The target is an HPt domain-containing protein from Pelagibius, possibly just one domain of it: MGLDNDKSAAMRAAFQADLARRLSEIEAVIDQLQTGRASFEEASAAFSAQLHDIKGTGRPFGVPQATDLAADFERTIKTETWREENAPGLVRQLVSRLRALC

The starting binder is a nanobody (VHH): QVQLQESGGGLVAAGGSLRLSCAASGNTSSINIMGWYRQAPGKERELVASITRGGRTNYADSVKGRFTISRDNAKNTVYLAMASLKPEDTAVYYCAASELSEALVGLTSPIWYDYWGQGTQVTVSS

The site is mostly helical, combining hydrophobic target residues (L69, F73, L90, L94) with polar and charged ones (D68, D72, R75, T76, Q93, R97), beside loop residues T79 and T81. The starting nanobody reaches it through CDR3. Numbering is sequential along each chain and follows no antibody scheme. All structures and binding effects here are computed predictions, not experimental results.

What does L100→Y do to the starting binder?

Prediction: The variant ranks lower. Leucine rests against target Q93 and R97. The tyrosine variant cannot be placed reliably, so poor accommodation of the larger ring is only a guess.

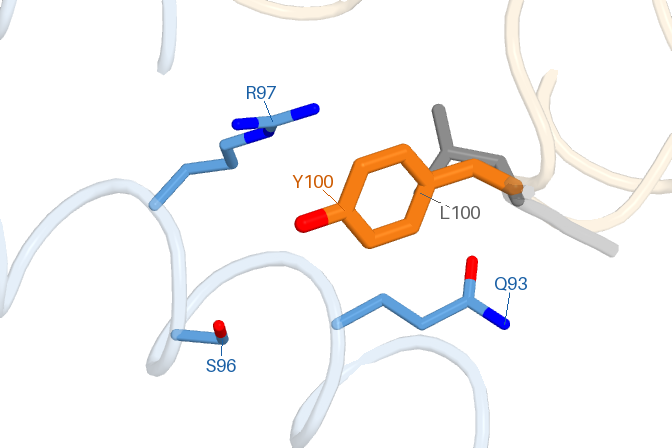
L100→Y near target Q93, S96 and R97, with the old side chain gray, the new one orange and target residues blue. Dashes in these pictures mark polar contacts in a single prediction; the text goes by what most predictions agree on, which may be fewer bonds.

How does W112→F fare?

Prediction: It ranks lower. Tryptophan contacts target L69, D72, L94 and R97, hydrogen-bonds to D72 and makes a backbone hydrogen bond with R97. Phenylalanine is smaller and lacks the ring NH, which may matter, although its placement is uncertain.

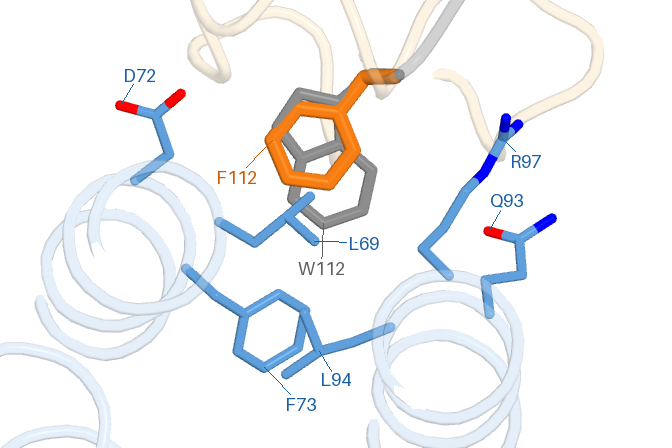
W112→F amid target L69, D72, L94 and R97.

What follows from S101→D/G106→S?

Prediction: The pair ranks higher and becomes the current lead. Binder D101 keeps the backbone hydrogen bond with target Q93 and adds contact with L90, while S106 meets target R75 where glycine had no steady partner. Backbone bonds also form from binder A103 to target T81 and from binder I111 to target R97, though L107 loosens against target D72. Neither change can be credited alone.

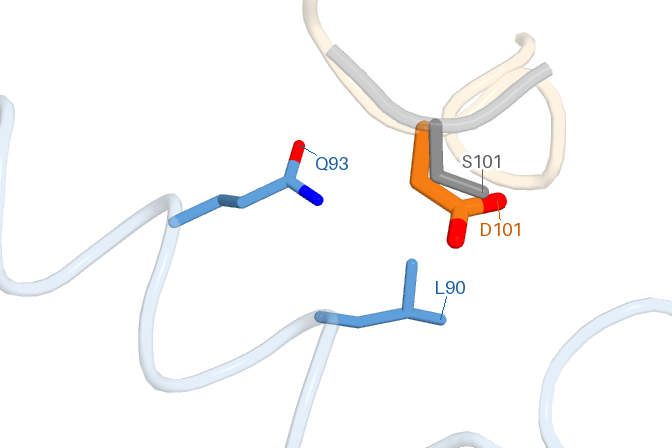
S101→D beside target L90 and Q93.

What happens with I111→A?

Prediction: Alanine ranks higher and is carried forward. It keeps isoleucine's contact with target L69 but gives up Q65 and the backbone bond to R97. Binder S109 now meets target D68, so the smaller side chain may let the loop settle differently.

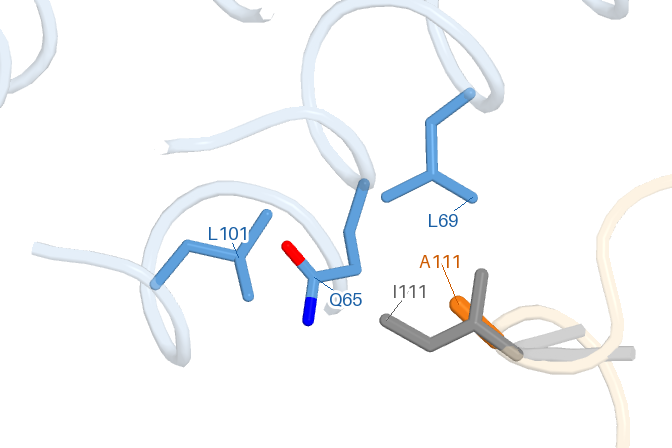
I111→A near target Q65, L69 and L101.

How does the charge reversal D114→K compare?

Prediction: It ranks lower than the current lead. Aspartate forms a salt bridge with target R97, whereas lysine finds no steady partner. Some contacts appear elsewhere, but binder A103 loses target T81 and L90, and W112 loses its backbone bond with target R97. Leaving that arginine without an acidic partner is a plausible cost.

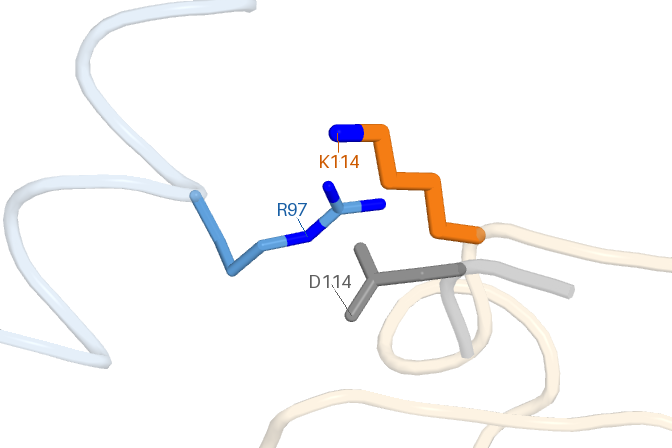
D114→K beside target R97.

What about S98→E/L104→I?

Prediction: Together they rank lower. Binder E98 turns a glancing contact with target R97 into a salt bridge. However, leucine at 104 reaches target F73, T76 and L90, and isoleucine retains only L90. The lost packing may outweigh the new charge pair, but the effects are not separated.

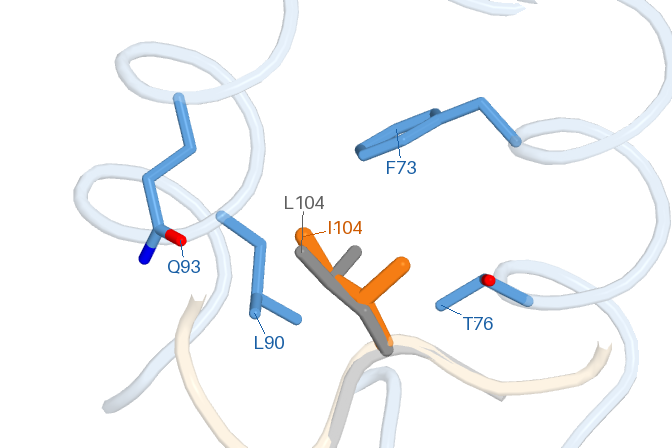
L104→I among target F73, T76, L90 and Q93.

Where does W112→I land?

Prediction: This variant ranks far lower. No dependable arrangement emerges to replace tryptophan's contacts. Isoleucine is hydrophobic, but probably lacks the breadth to span target L69 and L94, and its side chain cannot hydrogen-bond to D72.

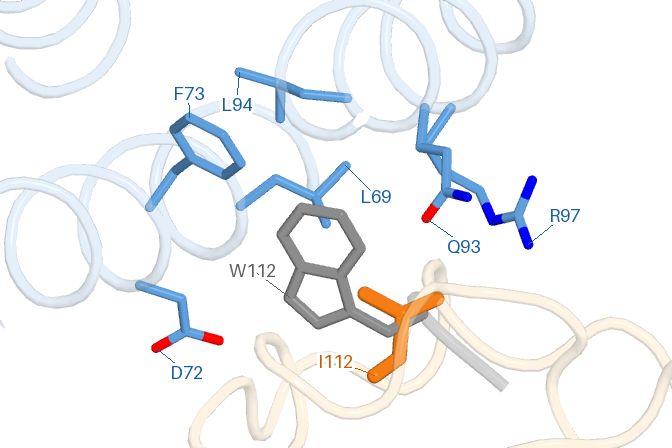
W112→I amid target L69, D72, L94 and R97.

What is the effect of V105→S?

Prediction: The ranking is about the same, and the current lead keeps valine. Valine lies against target T76 and T79, with a backbone bond to T76, while serine makes no lasting contact. The contacts do not explain why this loss costs so little.

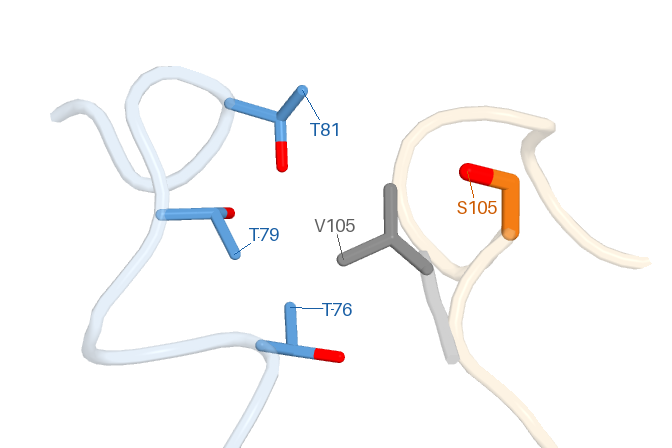
V105→S near target T76, T79 and T81.

How does L107→G turn out?

Prediction: Glycine ranks lower. Both residues only graze target D72, so direct contacts offer no explanation. Glycine's flexibility might make the loop's shape harder to hold.

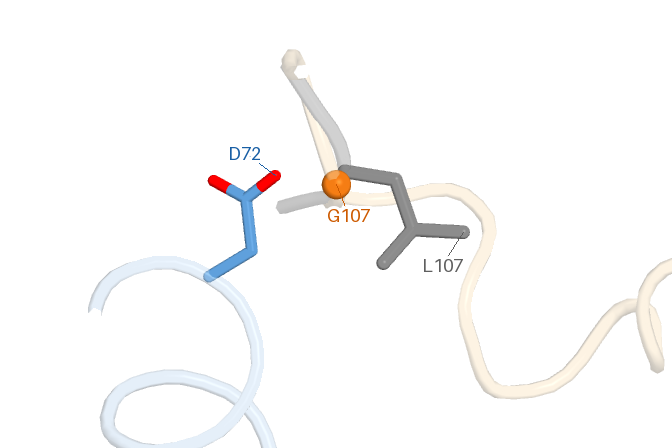
L107→G beside target D72.

What does S109→E do?

Prediction: It ranks roughly level and is not adopted. Glutamate keeps serine's contact with target D68 and backbone bond to D72, but brings a negative charge close to D68. Binder E109 and L107 gain packing and E99 gains a backbone bond to target Q93, while binder A103 and T108 lose hydrogen bonds. These effects may cancel.

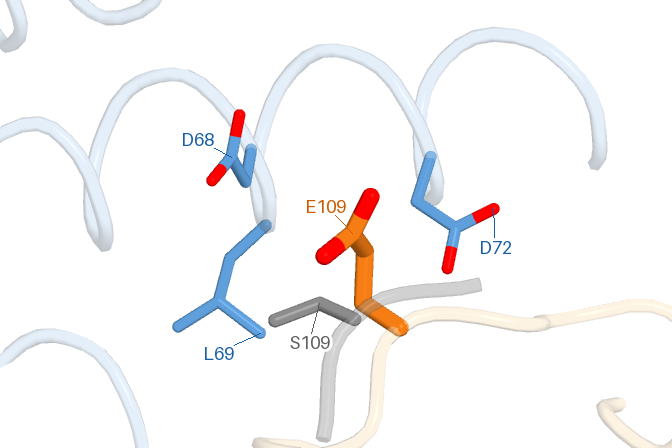
S109→E near target D68, L69 and D72.

Where does A111→D stand?

Prediction: The rank is essentially unchanged, so alanine stays. Aspartate keeps target L69 and restores the Q65 contact and R97 backbone bond. Isoleucine makes these too, so the contacts alone do not explain the preferences here.

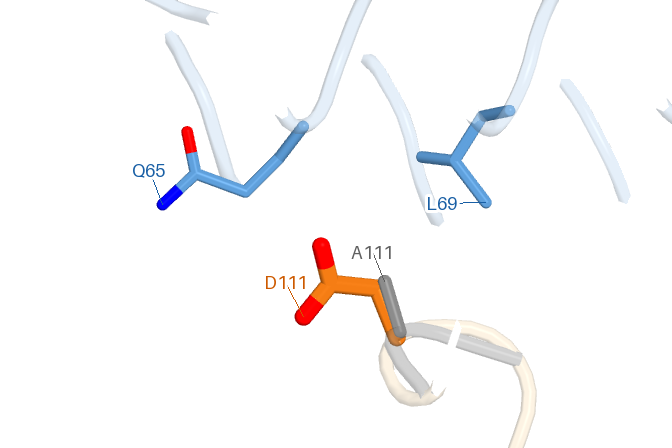
A111→D beside target Q65 and L69.

What comes of S109→N?

Prediction: Asparagine ranks lower. The backbone bond to target D72 survives, but contact with D68 disappears, and binder A103 loses target T81 and L90. Serine and glutamate both touch target D68, suggesting that this contact is useful.

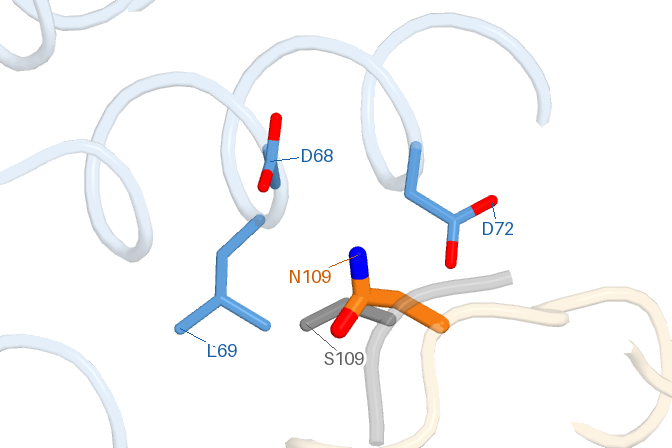
S109→N near target D68, L69 and D72.

How does L104→F fare?

Prediction: It ranks higher and joins the current lead. Phenylalanine retains target F73 and L90 and, in this model, trades T76 for Q93. Its broad ring may fill this hydrophobic patch better than leucine does, consistent with the reduced contact seen for isoleucine.

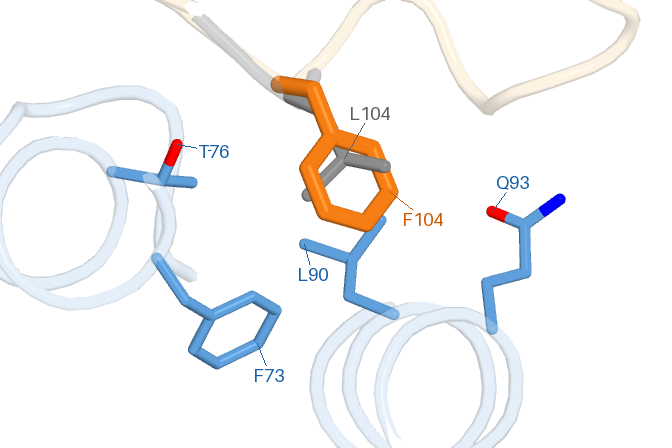
L104→F among target F73, T76, L90 and Q93.

What happens with T108→Y?

Prediction: Tyrosine ranks higher and is kept. Threonine's side-chain hydrogen bond to target D72 goes, but the backbone bond remains and tyrosine lies against target R75. Aromatic rings pair well with arginine's flat, charged group, which may explain the gain. Binder W112 also picks up target F73.

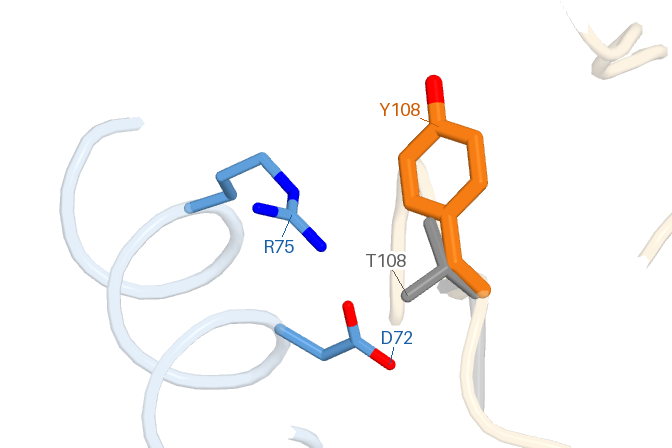
T108→Y beside target D72 and R75.

How does L107→H compare?

Prediction: The variant ranks lower. Histidine keeps leucine's contact with target D72, adds F73, and hydrogen-bonds to T76 and the D72 backbone. Yet binder V105 loses target T76, and A103 loses its backbone bond to target T81. The new bonds seem to come at the expense of neighbouring ones.

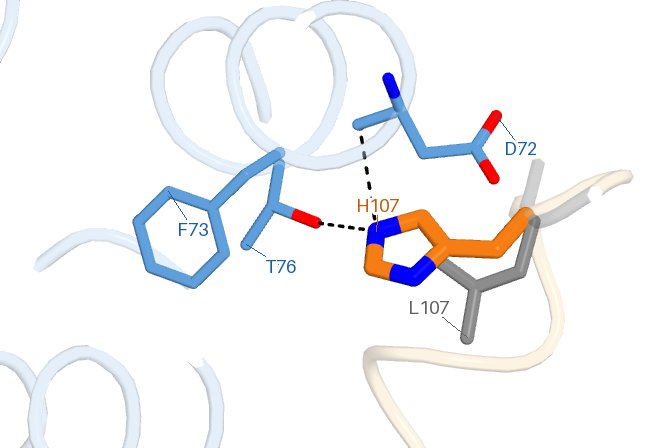
L107→H near target D72, F73 and T76.

What follows from S106→T/Y108→T?

Prediction: This pair ranks far lower. Both positions let go of target R75, as serine's backbone bond and tyrosine's packing vanish. Binder A103 and V105 also lose their backbone bonds to target T81 and T76. Undoing the tyrosine probably contributes, but the share due to T106 is unknown.

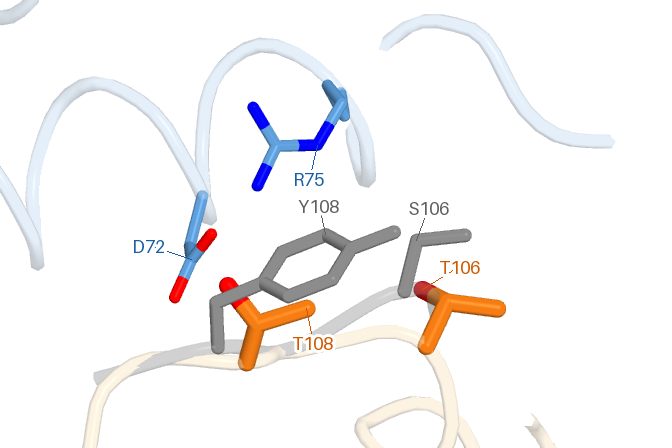
S106→T/Y108→T beside target D72 and R75.

What does W112→E do?

Prediction: Glutamate ranks far lower. Of tryptophan's packing partners only target L69 remains, its hydrogen bonds are gone, and a negative charge now sits near target D72. Binder F104 and V105 lose contacts as well. Lost packing and charge repulsion probably compound each other.

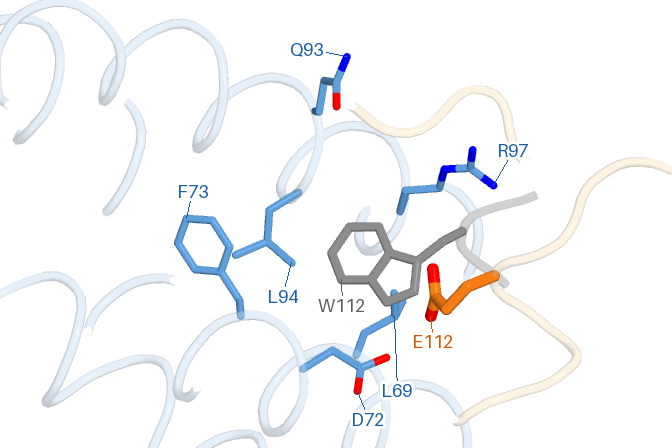
W112→E amid target L69, D72, F73, L94 and R97.

Where does Y108→T/W112→F land?

Prediction: It ranks far lower than the current lead. Binder T108 loses target D72 and R75 and merely brushes D68, while F112 holds only target L69. Backbone bonds to target T76 and T81 also go. Each replacement is the less favored residue in an earlier single comparison, so both likely contribute.

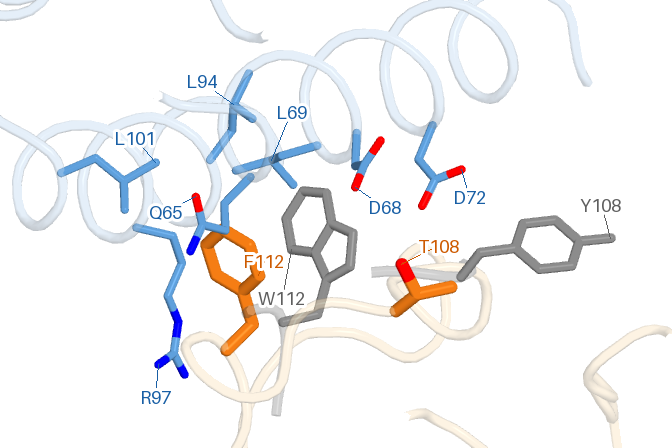
Y108→T/W112→F near target D68, L69, D72, L94 and R97.

What comes of S106→R/D114→K?

Prediction: The combination ranks higher and becomes the current lead. Binder R106 keeps the backbone bond to target R75 and adds packing against it. K114 again forfeits the salt bridge to target R97, and W112 loses target F73. This time, however, binder E99 forms a salt bridge with target R97 and binder S98 hydrogen-bonds to it. That compensation may explain the contrast with D114→K alone in an earlier lead, though R106 is never tested separately.

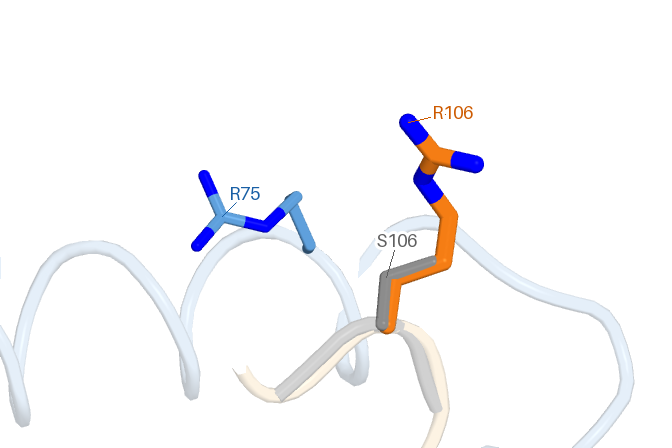
S106→R beside target R75.

The best design overall carries S101→D/L104→F/G106→R/T108→Y/I111→A/D114→K. It ranks far higher than the start, and its interface is predicted with confidence.

Its sequence is: QVQLQESGGGLVAAGGSLRLSCAASGNTSSINIMGWYRQAPGKERELVASITRGGRTNYADSVKGRFTISRDNAKNTVYLAMASLKPEDTAVYYCAASELDEAFVRLYSPAWYKYWGQGTQVTVSS

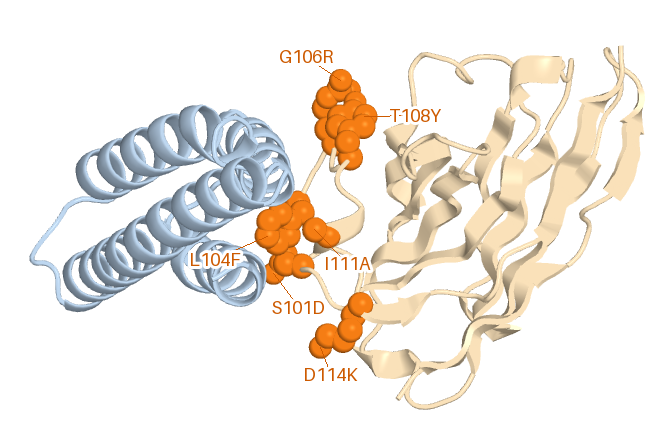
The final complex, with the target pale blue, the binder pale orange and side chains that differ from the start as orange spheres.

For this target, the predictions favor a CDR3 built around large aromatic side chains: W112 across target L69, D72, L94 and R97, F104 against target F73 and L90, and Y108 against target R75. They also favor leucine at binder positions 100 and 107, alanine or aspartate over isoleucine at 111, and an acidic partner for target R97, supplied by binder D114 or E99. Binder D101 and R106 are supported only as parts of paired changes, while 105 tolerates serine and 109 tolerates glutamate.

The predictions argue most strongly against replacing binder W112. They also disfavor giving up contact with target R75, and adding polar bonds at the expense of hydrophobic packing or the loop's backbone bonds to target T76 and T81.